A methionine on an exposed strand edge marked the binding site on fluoroacetyl-CoA thioesterase, with a nonpolar patch and basic side chains nearby. The binder was a 73-residue minibinder. Every structure here was a computed model of the complex, and every outcome a prediction from it rather than a measurement.

Target sequence: MALEVGMKNSVTLTVTDEMCADHLDSQLPQLELPHVLSTPSMINLMELTCAEVMNKHADEGKCSVGMAVDIKHVAATPPGKSVTCVAEVAETDGRKVLFNVTCTDENGKIGFGTHRRAYIKK

Starting binder: DDDDDDDDDELLAMAALLARFLQTFFFSSFSPNGFSDITFRWEVEKNPFSGSYRITFEFSSPRERKRFIFFVS

Computed backbone of the complex, before any changes:
Amino acid sequence: MALEVGMKNSVTLTVTDEMCADHLDSQLPQLELPHVLSTPSMINLMELTCAEVMNKHADEGKCSVGMAVDIKHVAATPPGKSVTCVAEVAETDGRKVLFNVTCTDENGKIGFGTHRRAYIKK
Amino acid sequence: DDDDDDDDDELLAMAALLARFLQTFFFSSFSPNGFSDITFRWEVEKNPFSGSYRITFEFSSPRERKRFIFFVS
Repeated sequence: MALEVGMKNSVTLTVTDEMCADHLDSQLPQLELPHVLSTPSMINLMELTCAEVMNKHADEGKCSVGMAVDIKHVAATPPGKSVTCVAEVAETDGRKVLFNVTCTDENGKIGFGTHRRAYIKK
Repeated sequence: DDDDDDDDDELLAMAALLARFLQTFFFSSFSPNGFSDITFRWEVEKNPFSGSYRITFEFSSPRERKRFIFFVS
């Protein structure tokens, strides 16, 4: 079935120590980043959630790449807690797909925004 | 092999990989200290006349704002 506006996906993960901000950069330990889910790890979850939709509806020989991220990260989530991303197709022209993405933990919304992907030939 | 869409796919894939690399490098180098709201944006946009791609990065937090522009052709 062709990809359509309104299609949704969700992915849940448990935050691990390695996904936390203080594990992002062994090269710059002076930053002293907090031990909570890092923004790039949240973005990776958003991207995975969107990519699953793209992959499920891909024509043979196609995969997808990210073209844009536009998000806010508004709350900290410690390791051991679960985070769920929900992605919904907002716009598509058949090759490019814009997703609305929202991540929540048990205390509520932790991040949200948009992610755009495009189908490419493998 | 002579399909212009195949060449564009390769250029887009290279731009997307560079954007992902720059995202990772950026958060390794410029992450805000554990406090408040982070706004983060990047996009890859094709110039329809030249066929090249532009990558724009924007990051803001209460302490810091950064913007970078890169080109892939």

That methionine was the target's Met67. Binder residues Ile38, Phe40, Trp42 and Val44 formed backbone hydrogen bonds with target His73, Ile71, Val69 and Met67, respectively, while the binder's helix ran from target Arg95 and Lys121 to Thr39 and Pro40. Each round mutated the reference, meaning the best binder so far.

In round 1, Ala13→Ser/Arg20→Val/Phe27→Tyr/Ile38→Trp made predicted binding essentially no different. Binder Tyr27 gave up target Ile43 but reached Ala21, Leu24 and Ser38. Position 20 lost its salt bridge to target Glu47, and position 38 its backbone bond to His73. Gains and losses may have cancelled, and the starting design remained the reference.

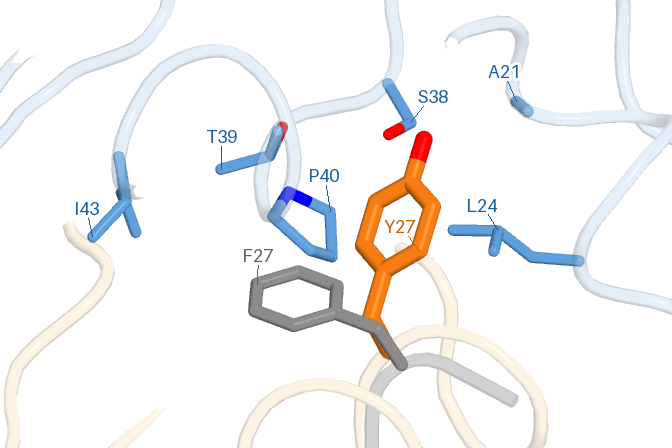
Phe27→Tyr, with the old side chain in gray, the new one in orange, and target Ala21, Leu24, Ser38, Thr39, Pro40 and Ile43 in blue. Only one of the repeated predictions is pictured each time, with dashes for its possible hydrogen bonds; only those that persist from model to model count as bonds in the text.

Under round 2's Arg20→Leu/Phe40→His/Arg41→Gln/Val44→Met, modelled binding was far worse. The variant could not be placed reliably, so its contacts were unknown. Binder Phe40 had rested against target Ile43, where a more polar histidine might fit poorly, but the other mutations also replaced side chains that had met the target, at Glu47, Asp70 and Met67.

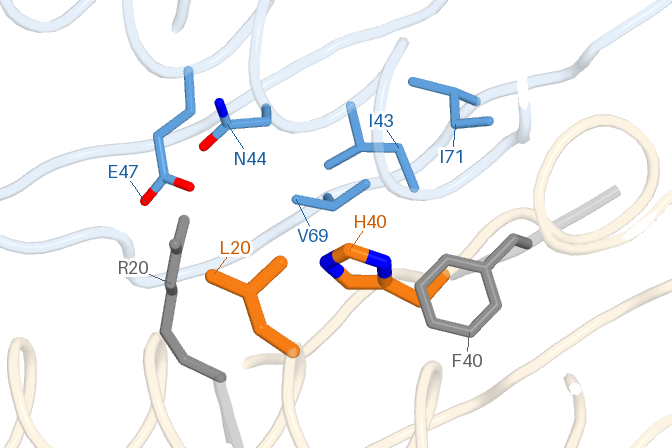
Phe40→His and Arg20→Leu, laid onto the reference pose beside target Ile43, Asn44, Glu47, Val69 and Ile71.

With Asp9→Ser/Leu12→Val/Asp37→Thr in round 3, the complex was expected to be less stable. Binder Asp9 had paired with target Arg95, lain against Ile120 and hydrogen-bonded to the Lys121 backbone, and serine maintained none of this. Binder Leu12 had covered target Val65, Met67 and Ile120, whereas the shorter valine only grazed Met67. New packing by binder Thr37 against target Lys72 and Val74 apparently did not compensate.

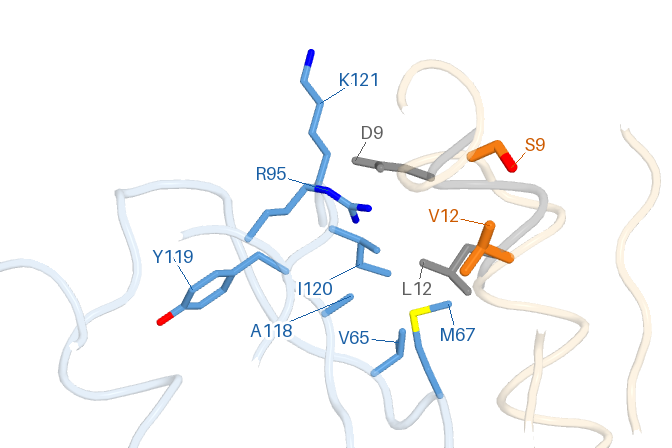
Leu12→Val and Asp9→Ser near target Val65, Met67, Arg95, Ile120 and Lys121.

In round 4, the Glu10→Arg/Leu17→Gln/Phe27→Leu/Trp42→Met variant seemed, by prediction, to bind more strongly, and it became the reference. Binder Met42 no longer reached target Gly66 but kept Met67, Ala68 and Val69, backbone bond included. A flexible methionine may suit this strand better than a rigid indole. Binder Leu27 retained target Thr39 and Pro40, and Arg20 gained a hydrogen bond to target Asn44. Positions 10 and 17 made no lasting contact, and no mutation could be credited alone.

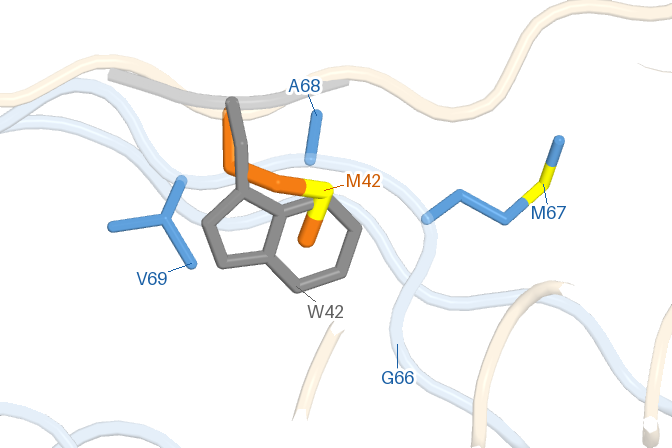
Trp42→Met beside target Gly66, Met67, Ala68 and Val69.

Round 5 tried Asp6→Tyr/Leu27→Val, and predicted affinity probably sank below the reference. Binder Val27 still lay against target Thr39 and Pro40. Tyr6, however, only brushed target Lys121, with which aspartate had formed a salt bridge, so the missing charge pair was the more visible explanation.

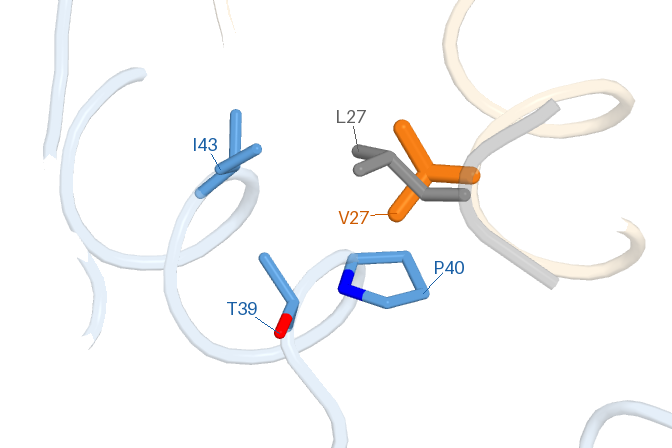
Leu27→Val with target Thr39, Pro40 and Ile43.

In round 6, Thr24→Ile/Pro32→Leu/Arg41→Tyr/Glu43→Trp made computed binding weaker. Binder Leu32 picked up target Leu31 and Leu33, Trp43 lay against target Ala68 and Arg116, and Tyr41 stayed on target Asp70. Meanwhile the binder's unmutated Arg20 lost its bonds to target Asn44 and Glu47. The added bulk may have shifted the helix at a cost greater than the new packing repaid.

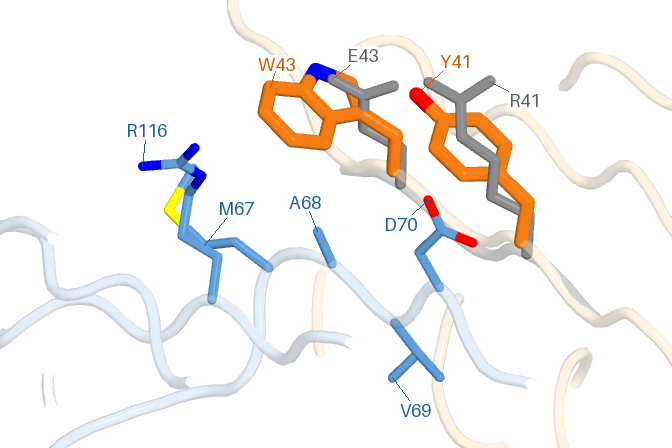
Glu43→Trp and Arg41→Tyr near target Met67, Ala68, Val69, Asp70 and Arg116.

Under Leu12→Trp/Arg20→His/Ser29→Asn/Met42→Leu in round 7, predicted binding was far worse. No trustworthy arrangement of the complex emerged. Tryptophan may have been too large for the space binder Leu12 occupied among target Val65, Met67 and Ile120, though its effect could not be separated from the rest.

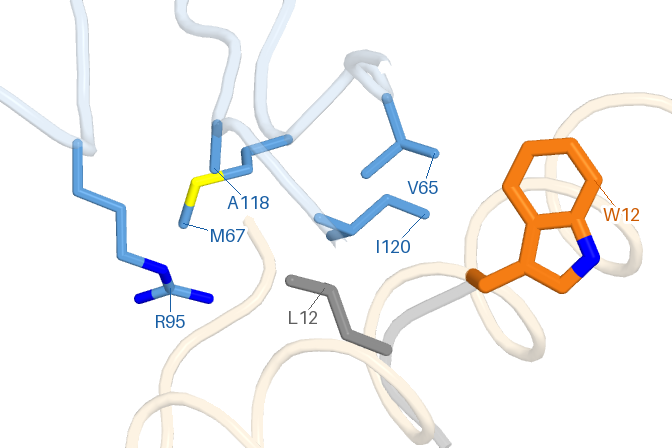
Leu12→Trp among target Val65, Met67, Arg95, Ala118 and Ile120.

Once the binder acquired Asp9→Tyr/Leu27→Ala/Arg41→Lys in round 8, the complex was predicted to be much less stable. Its geometry was again too uncertain to read. Tyrosine could not supply the charge that binder Asp9 had offered target Arg95, and its ring may have crowded that corner. Alanine also left less side chain to cover target Thr39 and Pro40.

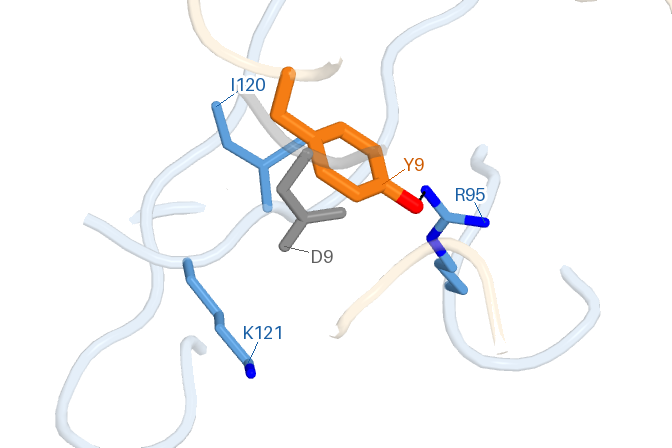
Asp9→Tyr beside target Arg95, Ile120 and Lys121.

Round 9's Leu12→Tyr/Gln23→Met variant appeared in the model to bind far less strongly than the reference. Binder Tyr12 kept target Met67 but lost Val65 and Ile120, while Met23 gained packing against target Ile43. Since the visible loss lay at position 12, a large ring with a polar tip probably matched that nonpolar patch poorly.

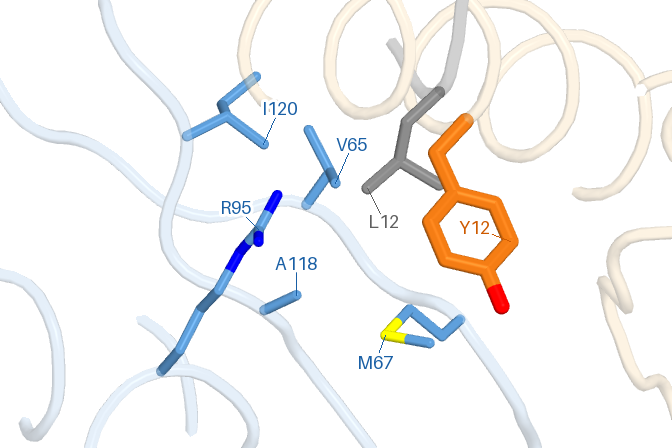
Leu12→Tyr with target Val65, Met67, Arg95, Ala118 and Ile120.

With Asp6→Leu/Leu27→Glu in round 10, computed affinity probably fell below the reference. Binder Leu6 lay against target Lys121 but could not form the salt bridge, echoing round 5. Glu27 still met target Thr39 and Pro40, although placing a carboxylate there without a positive partner may have carried its own cost.

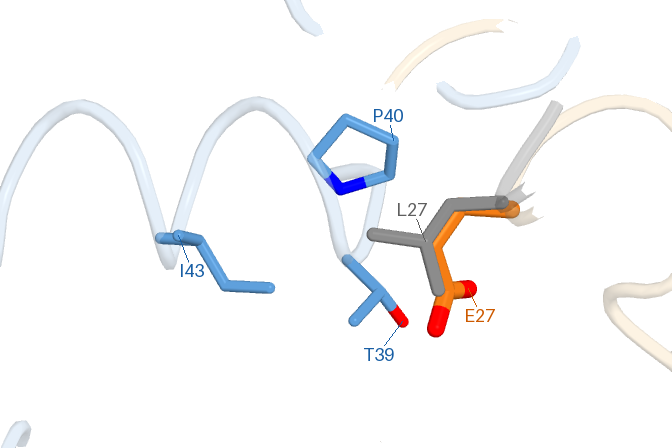
Leu27→Glu near target Thr39, Pro40 and Ile43.

In round 11, Ser36→Gly/Phe57→Leu made predicted binding stronger, and both mutations were carried forward. The contacts explained little: binder Ser36 had only skimmed target His73, and neither new residue touched the target consistently. The neighboring Asp37 did settle against target Val74, so glycine may have relaxed the loop, or Leu57 may have adjusted the binder's own fold.

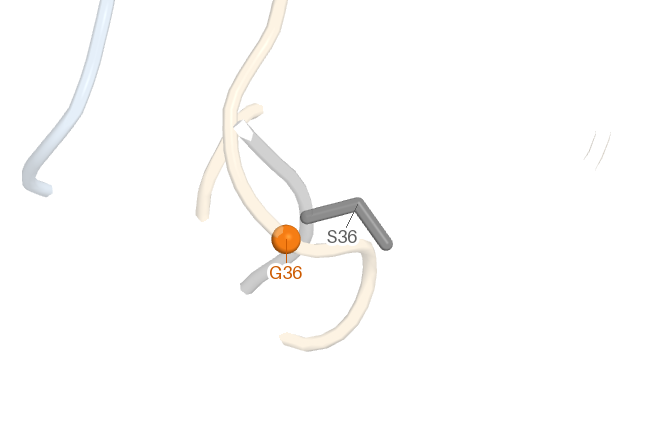
Ser36→Gly, with no target residue near enough to be drawn.

Under round 12's Ile38→Leu/Met42→Trp/Phe71→Trp, modelled binding was worse. The restored Trp42 regained target Gly66, but binder Val44 stopped packing against Met67 and binder Gln23 lost a hydrogen bond to target Glu47. Leu38 lacked the backbone bond to target His73, and Trp71 made no persistent contact. This agreed with round 4 in suggesting methionine over tryptophan at position 42, without isolating it.

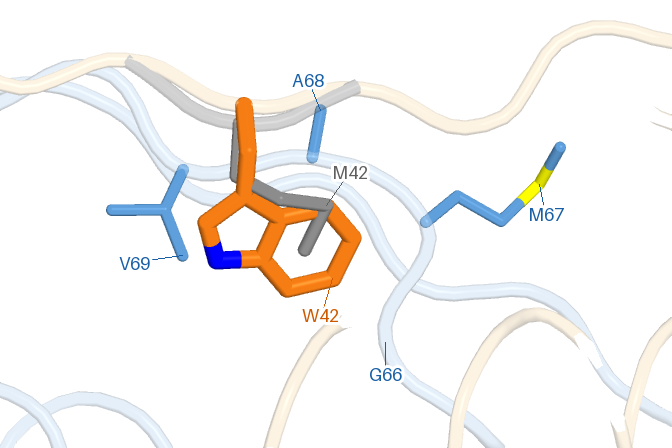
Met42→Trp alongside target Gly66, Met67, Ala68 and Val69.

Given Asn33→Leu/Phe35→Ala in round 13, the complex was expected to be about as stable as before. The binder's new Leu33 reached target Ala76, while position 35 had no regular partner in either form. Binder Ser28 came away from target Leu24, perhaps offsetting the gain, and the reference stood.

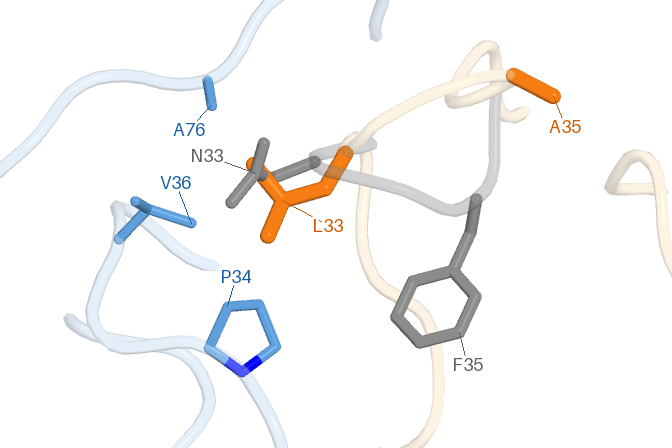
Asn33→Leu and Phe35→Ala near target Pro34, Val36 and Ala76.

In round 14, the Asp9→Phe/Leu12→Met/Val44→Tyr variant was predicted to bind far less strongly. It had no dependable placement on the target. The mutations removed the charge facing target Arg95 and replaced side chains that had rested on Met67, so disturbing these neighboring contacts together plausibly unseated that end of the binder.

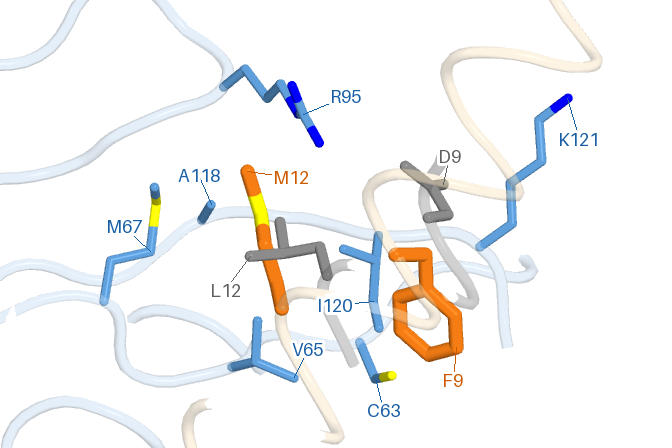
Leu12→Met and Asp9→Phe, laid onto the reference pose near target Val65, Met67, Arg95, Ile120 and Lys121.

For Ser28→His/Pro32→Asn in round 15, predicted affinity probably stayed level with the reference. Binder His28 kept target Leu24 and added Pro40, Asn32 met target Leu33, and Phe35 found target Pro34. The extra contact brought no clear benefit, possibly because the polar side chains gave up water to make it, and neither mutation was kept.

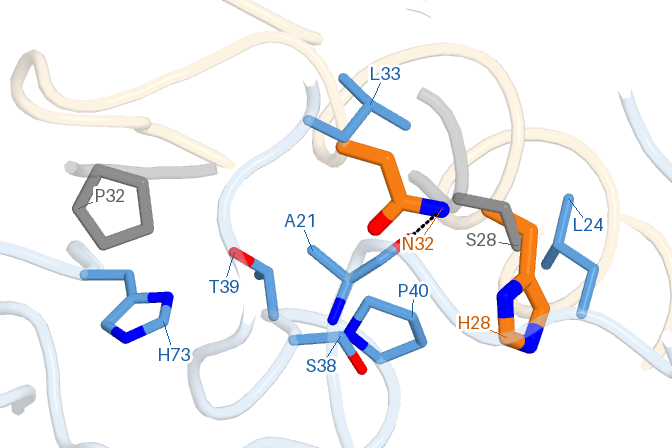
Ser28→His and Pro32→Asn among target Ala21, Leu24, Leu33, Pro40 and His73.

In round 16, Asp9→Ser/Leu27→Gly/Ser29→Ala made little difference to computed binding, leaving the reference unchanged. Binder Ser9 lost the bonds to target Arg95 and Lys121, and Gly27 scarcely reached target Pro40. In exchange, Ala29 met target Leu33, Pro32 met target Val74, and the backbone of binder Phe30 hydrogen-bonded to target Thr39. Rearrangement around the helix end may have paid for losing Asp9, a compensation absent in round 3.

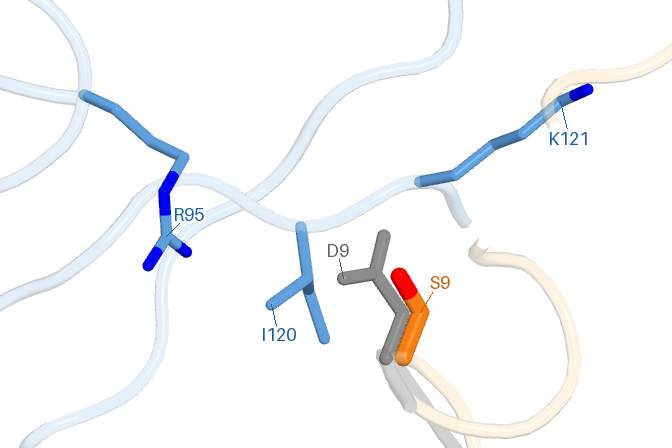
Asp9→Ser beside target Arg95, Ile120 and Lys121.

Under Asn33→Leu/Val44→Ile/Phe59→Met in round 17, predicted binding was better, and the variant became the reference. Where asparagine had only grazed target Pro34, binder Leu33 lay across target His73, Val74, Ala75 and Ala76, and binder Pro32 settled against target Ala21 and Pro34. Ile44 preserved the packing and backbone bond with Met67, while Met59 had no steady partner on the target. Asn33→Leu had brought no net gain in round 13, so its broader fit probably depended on the accompanying mutations or on retaining Phe35.

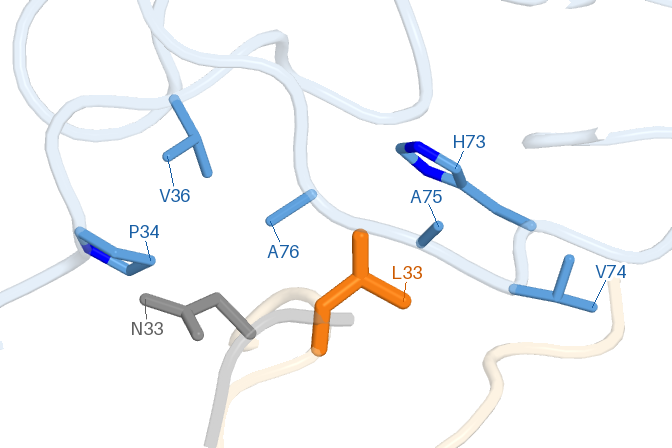
Asn33→Leu with target Pro34, Val36, His73, Val74, Ala75 and Ala76.

With Met42→Arg/Lys66→Glu in round 18, the complex was expected to be far less stable. Binder Arg42 formed a salt bridge with target Glu47 and held on to Val69, but abandoned Met67 and Ala68. Binder Leu12 also left Met67, and Gln23 lost its bond to target Glu47. Since binder position 66 made no lasting contact, the likelier cause was a charge disrupting the nonpolar cluster around Met67.

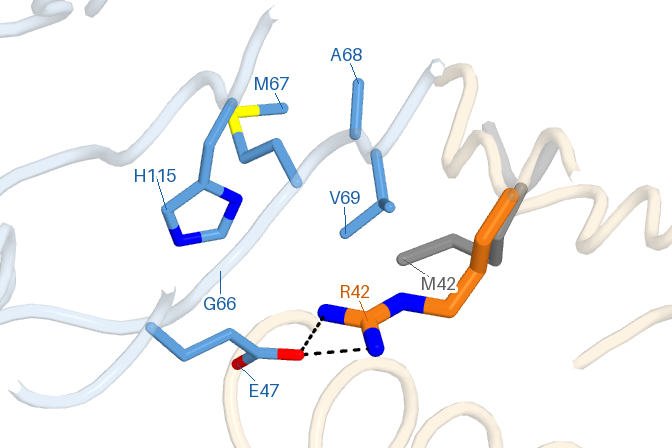
Met42→Arg near target Glu47, Met67, Ala68, Val69 and His115.

The best design was therefore that of round 17, which also carried the mutations of rounds 4 and 11. It was predicted to bind far better than the start, with a confidently modelled interface.

Final binder: DDDDDDDDDRLLAMAAQLARFLQTFFLSSFSPLGFGDITFRMEIEKNPFSGSYRITLEMSSPRERKRFIFFVS

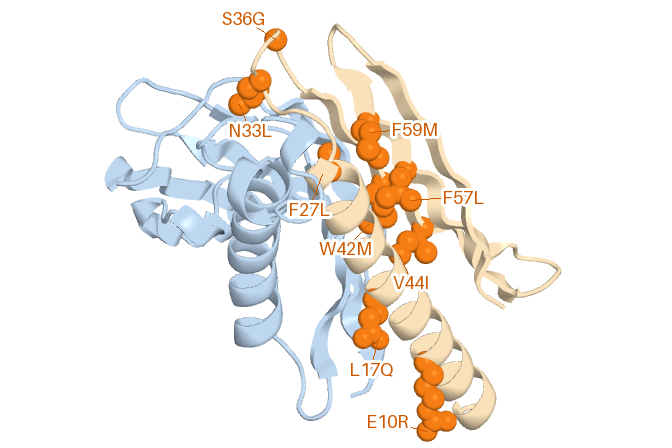
The whole final complex, with the target in pale blue, the binder in pale orange and side chains that differ from the start as orange spheres.

Overall, the predictions favored a binder strand paired with the target's edge from Met67 to His73, through binder positions 38, 40, 42 and 44. The preferred side chains were nonpolar: isoleucine at 38, phenylalanine at 40 against target Ile43, Val69 and Ile71, a flexible methionine at 42, and valine or isoleucine at 44 against Met67. On the helix, they favored leucine at 12 against target Val65 and Met67. Every variant replacing it fared worse, though always with other mutations present.

Around that core, the models favored aspartates at binder positions 6 and 9 for target Lys121 and Arg95, arginine at 41 for target Asp70, and leucine at 27 for target Thr39 and Pro40. The best loop combined Pro32, Leu33 and Gly36, with the leucine covering target His73 to Ala76. Binder Arg20 and Gln23 engaged target Glu47, although Arg20, like Asp9, Leu27 and Ile38, could be replaced without net loss when other contacts appeared. The predictions argued against aromatic rings at 9 or 12, arginine at 42, removing the acid at 6, and adding peripheral contacts at the expense of the packing around Met67.